# A nanobody at the aromatic loops of a DUF4288 protein

A tryptophan sits on one loop of the target, a DUF4288 domain-containing protein from Streptomyces. A second loop offers a proline and a phenylalanine, and polar and charged strand residues complete the site.

Target sequence: MSEWYVLVETNNGWSDGNWLLHDKVHVAGGREQAVARAEELTRSNVERRTGDDPHRGHLVFRTSETSWLLEFTKSRWSEPFDHATEDSSYARISVAELISSAEARPVERPAPEKGRLRRAFGG

Starting nanobody sequence: QLQLVESGGGLVQAGGSLRLSCTASGSYIYIGWFRQGPGKEREFVAYINASSGNTYYADSVKGRFTISRDNAKNTLYLQMNSLKSEDTAVYYCAAFTYDGGDLQAVWGKGTRVTVSS

Predicted starting complex, target first:
Amino acid sequence: MSEWYVLVETNNGWSDGNWLLHDKVHVAGGREQAVARAEELTRSNVERRTGDDPHRGHLVFRTSETSWLLEFTKSRWSEPFDHATEDSSYARISVAELISSAEARPVERPAPEKGRLRRAFGG
Amino acid sequence: QLQLVESGGGLVQAGGSLRLSCTASGSYIYIGWFRQGPGKEREFVAYINASSGNTYYADSVKGRFTISRDNAKNTLYLQMNSLKSEDTAVYYCAAFTYDGGDLQAVWGKGTRVTVSS
């Protein structure tokens, strides 16, 4: 049986912001159930991030039958600006089938390194 | 750590053009230009929202000035065309971040633009 997930990635929108995998949401059933779950997560993310705040906004793009890009905006007024400014952050929501998995075994505690680290820190 | 290095100021005749540069290293959410003319308060000129790429201009410079950023060079530009005597000012590059929820600014030292008639 195929395993289906909804992936949620986020980006804080700064000049050096990165996409991070925030959630992998397992969905029982098939692809269609995962799409329905992704649509629900899209709606709930919009509600959670914008709520009833008139100074927060959003855009939701359907980027494919199984993927969405969300942009969240917030209007602020801060010195030294003489007008409102707007900043953005982002989420991607997508449906994915898990096609391979293997657990990484935890590493064992390394043996103390002979002499080398001690010289770097010792007197 | 956010660091700003500016250049490009000088003397130019009215109607002329000048391009300012600001090299910015580090993280920010907004980056832009402010200016302070003789006997005046510092005023907003233009900025770029790093997240959306959107640009914003003061009314006094719309249509004459263009702000842009070369991401590969981490360099902000202000192209100033159709310069007027009232554009005479020290121009400051500024970058903005959040620290504990508060907007914080880092300012360049400024570069002087003098527009002669």
């Amino acid at each position: 049986m195929s395993e289906w997930y909804v992936l949620v990635e986020t980006n804080n929108g700064w000049s050096d912001g990165n996409w991070l995998l925030h959630d992998k949401v397992h969905v029982a059933g098939g692809r269609e159930q995962a799409v329905a779950r992704a649509e629900e997560l899209t709606r709930s993310n919009v509600e959670r991030r914008t709520g009833d705040d008139p100074h927060r906004g959003h855009l939701v793009f359907r980027t494919s039958e199984t993927s969405w890009l969300l942009e969240f905006t917030k209007s602020r007024w801060s010195e030294p600006f003489d007008h409102a400014t707007e900043d953005s952050s982002y989420a991607r929501i997508s449906v994915a089938e898990l096609i391979s998995s293997a657990e990484a075994r935890p590493v064992e505690r390394p043996a103390p390194e002979k002499g080398r680290l001690r010289r770097a820190f010792g007197g | 750590q956010l660091q700003l290095v500016e250049s490009g100021g000088g003397l130019v005749q009215a109607g002329g053009s000048l391009r300012l540069s600001c090299t910015a290293s580090g993280s920010y959410i907004y980056i832009g230009w402010f200016r302070q003319g003789p006997g005046k308060e510092r005023e907003f000129v233009a900025y770029i929202n790093a997240s959306s790429g959107n640009t914003y201009y003061a009314d006094s410079v719309k249509g004459r000035f263009t702000i842009s950023r070369d991401n590969a060079k981490n360099t902000l530009y202000l192209q100033m065309n159709s310069l007027k005597s009232e554009d005479t000012a020290v121009y400051y590059c500024a970058a903005f971040t959040y620290d504990g929820g508060d907007l914080q600014a880092v300012w360049g030292k400024g570069t002087r633009v003098t527009v002669s008639s």

All structures are computed, and each change in binding is a prediction model's judgment of the interface, not a measurement. Numbering is sequential along each chain and follows no antibody scheme. Every mutation is in the nanobody, and each variant is built on and compared with the running best, which only an improvement replaces.

## Around the two target loops

With F96→W, predicted binding is essentially unchanged. Either ring rests against target P80 and F81, while binder L103 loses touch with target S78 and F81. The larger ring brings no evident advantage, so F96 stays.

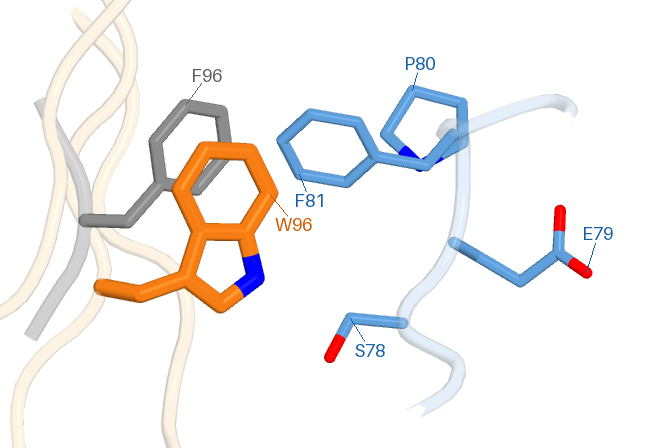
F96→W beside target S78, P80 and F81, with the old side chain gray, the new one orange and target residues blue. Here and below, any dashes link polar atoms that lie close in one sampled model; the text goes by what most predictions agree on, which may be fewer bonds.

The I29→E variant is predicted to bind worse. Isoleucine lies against target W14 and D87. The variant cannot be placed reliably, but glutamate would plausibly cover the tryptophan poorly and repel the aspartate.

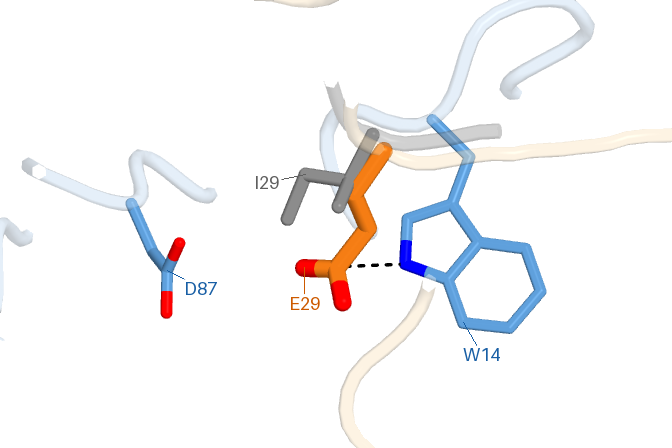
I29→E beside target W14 and D87.

Combining S27→G and Y28→E reduces predicted binding. The serine touches target W14 and hydrogen-bonds to target D16, while the tyrosine pairs backbone to backbone with target S15. The new arrangement is uncertain; added flexibility or an acid near target D16 could be responsible.

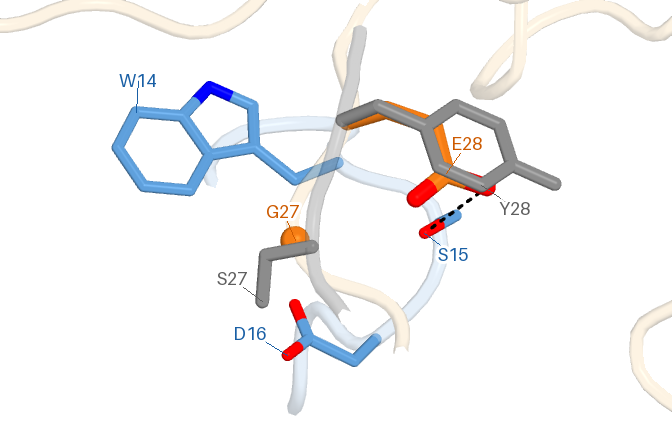
S27→G and Y28→E beside target W14, S15 and D16.

A50→S with T97→N also gives weaker predicted binding. Alanine contacts target S15, and threonine contacts target W14. Both replacements are more polar and may suit these close contacts less well, though no dependable structure shows how.

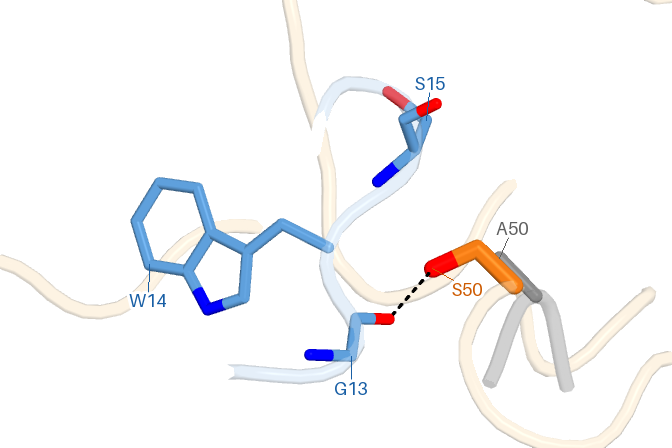
A50→S beside target G13, W14 and S15.

For N49→K plus F96→L, predicted binding is reduced. The asparagine hydrogen-bonds to the backbone of target E86, and the phenylalanine meets target P80 and F81. The new contacts are unresolved, but lysine may be too long for that bond, and leucine lacks a flat aromatic face.

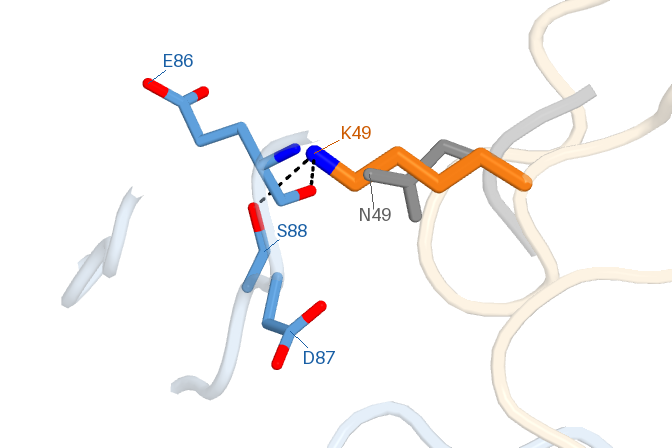
N49→K beside target E86, D87 and S88.

The variant carrying S51→K and F96→D is predicted to bind much worse. Serine fits among target G13, S88 and Y90, hydrogen-bonding to each. With no trustworthy model of the variant, possible causes are a long lysine crowding that space and a charge facing the nonpolar target P80 and F81.

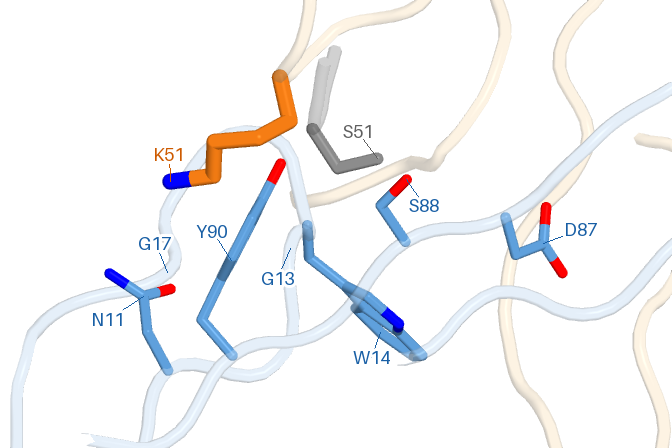
S51→K beside target G13, S88 and Y90.

## Target F81 and the neighboring strand

Y30→L improves predicted binding and becomes the running best. Tyrosine contacts target F81, T85, E86 and D87, with hydrogen bonds to T85 and D87; leucine touches only T85. Elsewhere, binder S51 gains contact with target Y90 and loses its backbone bond to target G13. The contacts do not readily explain the gain, although a smaller nonpolar side chain may let the surfaces settle together more easily.

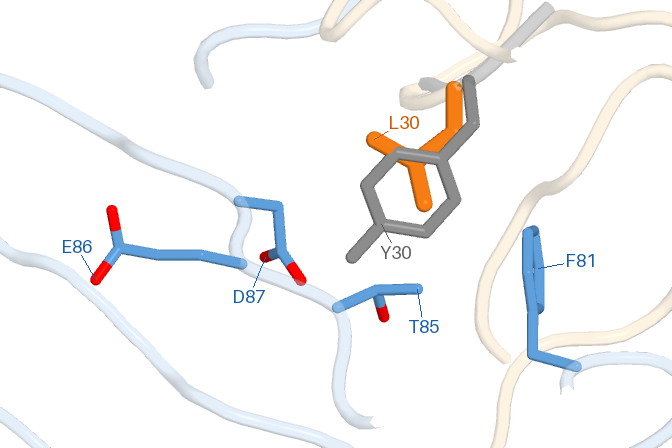
Y30→L beside target F81, T85, E86 and D87.

After F96→Y, predicted binding is much weaker. The only addition is a hydroxyl on the ring that meets target P80 and F81. Its position cannot be established, but since the bulkier tryptophan is tolerated in the starting design, burying an unpartnered hydroxyl seems a likelier problem than size alone.

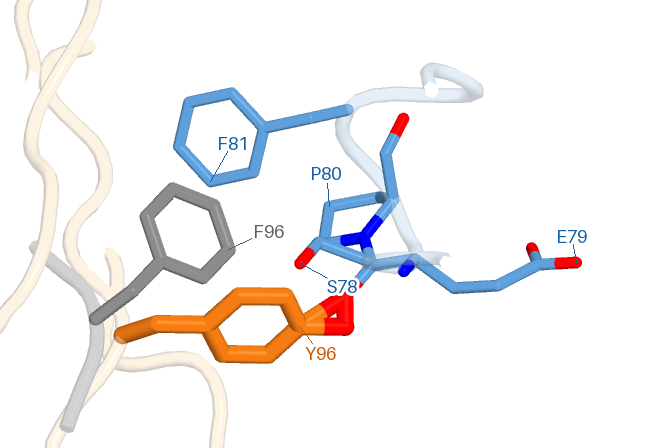
F96→Y beside target P80 and F81.

Together, I29→K and A50→S reduce predicted binding. Lysine retains contact with target W14, forms a salt bridge with target D87 and bonds to the target backbone at N12 and S88. Serine adds hydrogen bonds to the backbone of target G13 and S15. These gains do not account for the outcome; perhaps they fail to repay the cost of stripping water from polar groups.

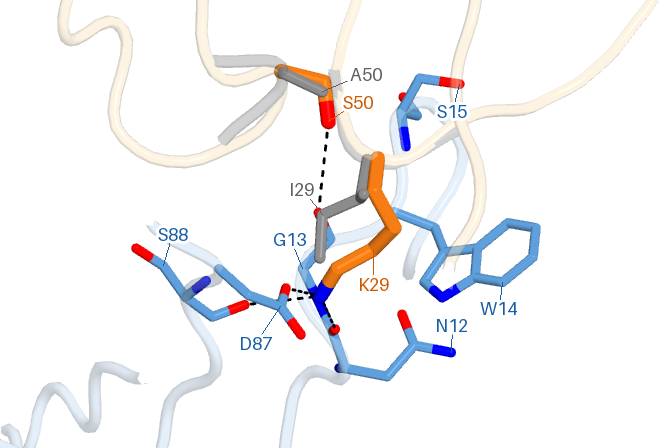
I29→K and A50→S beside target G13, W14, S15 and D87.

## Around target R76 and D87

With Y98→R and G101→D, the nanobody is predicted to bind much better, and both mutations join L30 in the running best. Tyrosine lies against target W14 and R76. Arginine forms a salt bridge with target D87 and bonds to the backbone of target N12 and S88, which may outweigh its closeness to the positive target R76. Binder position 101 keeps its backbone bond to that arginine. The new contacts point toward binder R98, but neither mutation is tested alone.

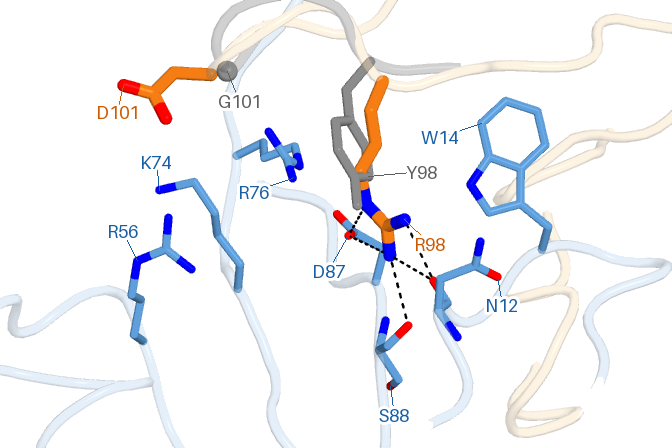
Y98→R and G101→D beside target N12, K74, R76, D87 and S88.

Pairing L30→F with A50→T greatly reduces predicted binding. Leucine now touches target T85 and D87, and phenylalanine extends to target F81 and E86, as tyrosine does in the starting design. Threonine adds a bond to the backbone of target G13. Binder Y47 and N49, however, lose hydrogen bonds to target E86 and S88, suggesting that the extra bulk displaces neighbors.

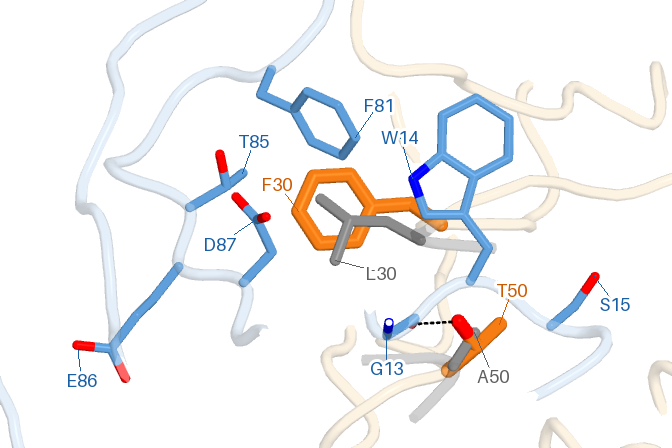
L30→F and A50→T beside target G13, S15, F81, T85 and D87.

I29→K with R98→Y makes predicted binding much weaker. The restored tyrosine bonds to target T85 but gives up the salt bridge to target D87, and lysine forms one instead. A bridge from binder position 29 apparently cannot stand in for the combination of I29 and R98.

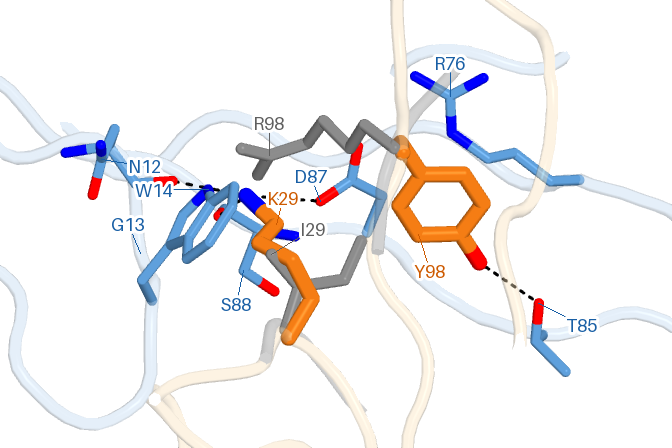
I29→K and R98→Y beside target W14, R76, T85 and D87.

A variant with Y28→G and L103→I is predicted to bind far worse. The tyrosine lies along target S15, while the leucine contacts target R76, S78 and F81. No reliable placement emerges, so a loosened binder loop and a poor fit of isoleucine's branching are only possibilities.

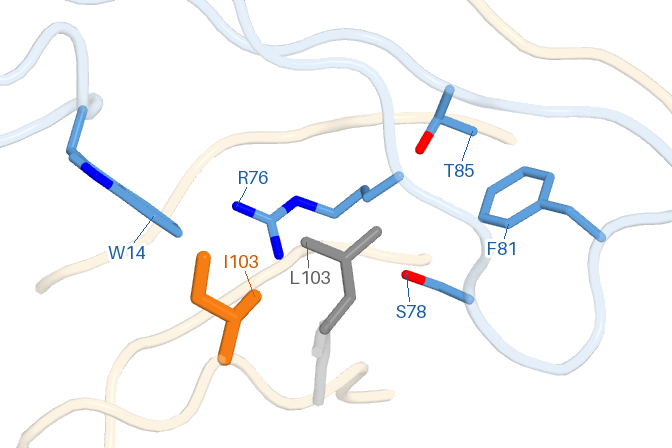
L103→I beside target R76, S78 and F81.

When L30→R accompanies R98→Y, predicted binding is sharply reduced. The new arginine takes over the salt bridge to target D87. Tyrosine hydrogen-bonds to target R76 and D87 but lacks the bonds to the backbone of target N12 and S88. Again, where the positive charge sits appears to matter.

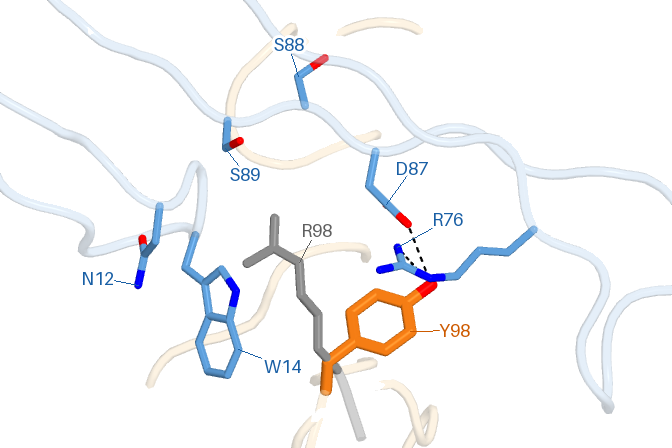
R98→Y beside target N12, R76, D87 and S88.

## Along the tryptophan loop

S27→G plus L30→G leaves predicted binding much weaker. Binder position 27 stops resting against target W14 and D16, making only a backbone bond to the latter, and position 30 loses all consistent contact. Binder Y47 and N49 also lose hydrogen bonds. Two glycines probably leave gaps and make the loop more mobile.

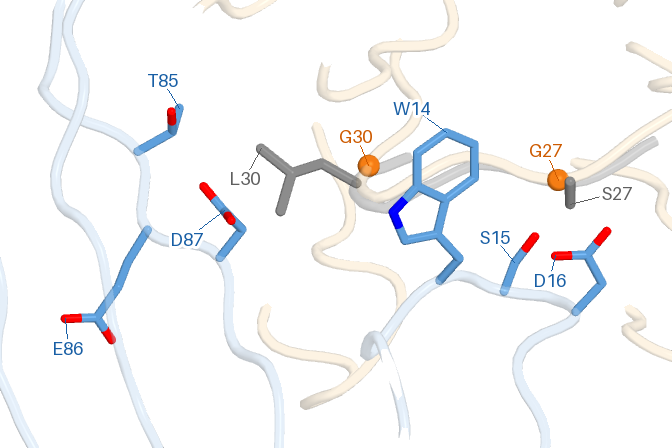
S27→G and L30→G beside target W14, D16, T85 and D87.

S51→G plus N54→K gives stronger predicted binding, and both are carried forward. Glycine gives up the serine's contacts with target Y90 and forms a backbone-to-backbone hydrogen bond with target G13, perhaps because it can approach more closely. Neither residue at binder position 54 touches the target consistently, although lysine could contribute through longer-range charge effects.

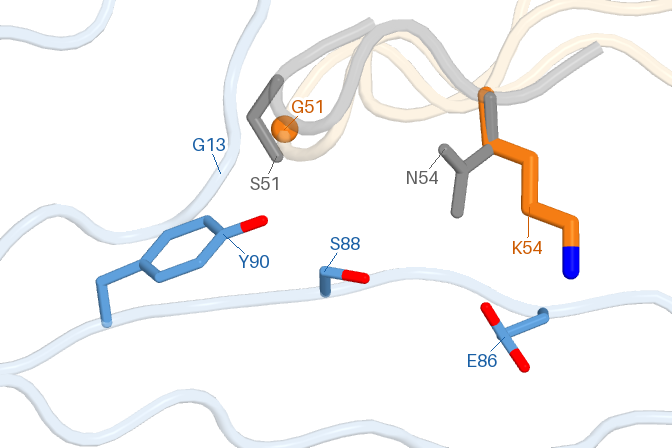
S51→G and N54→K beside target G13, E86, S88 and Y90.

## The whole interface

The best design overall carries Y30→L, S51→G, N54→K, Y98→R and G101→D, and is predicted to bind much better than the start, with a confidently modelled interface.

Final nanobody sequence: QLQLVESGGGLVQAGGSLRLSCTASGSYILIGWFRQGPGKEREFVAYINAGSGKTYYADSVKGRFTISRDNAKNTLYLQMNSLKSEDTAVYYCAAFTRDGDDLQAVWGKGTRVTVSS

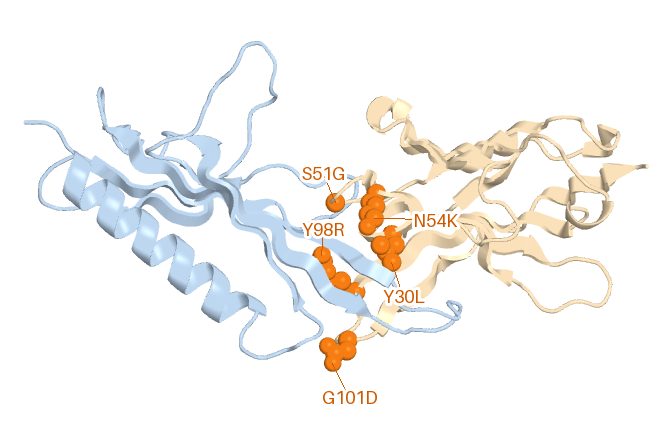
The final complex, with the target pale blue, the binder pale orange and side chains that differ from the start as orange spheres.

The predictions favor nonpolar cover for both aromatic loops. Binder F34, F44, Y47, F96, L103 and W107 surround the target's P80–F81 pair, with phenylalanine or tryptophan suiting position 96. Binder S27, I29 and T97 meet target W14, while binder Y28 and G51 bond to that loop's backbone.

Along the strands, they favor a medium-sized nonpolar residue at binder position 30 and the pairing of R98 with D101, which in the final model form salt bridges with target D87 and K74 respectively.

They disfavor tyrosine at binder position 96 and glutamate at 29. Paired mutations also argue, less directly, against lysine at 29 or 49, leucine or aspartate at 96, larger side chains at 50 and 51, glycine at 27, 28 or 30, and bulk at 30. Additional polar contacts alone are a poor guide to predicted binding here: they seem to help only when the surrounding fit is preserved.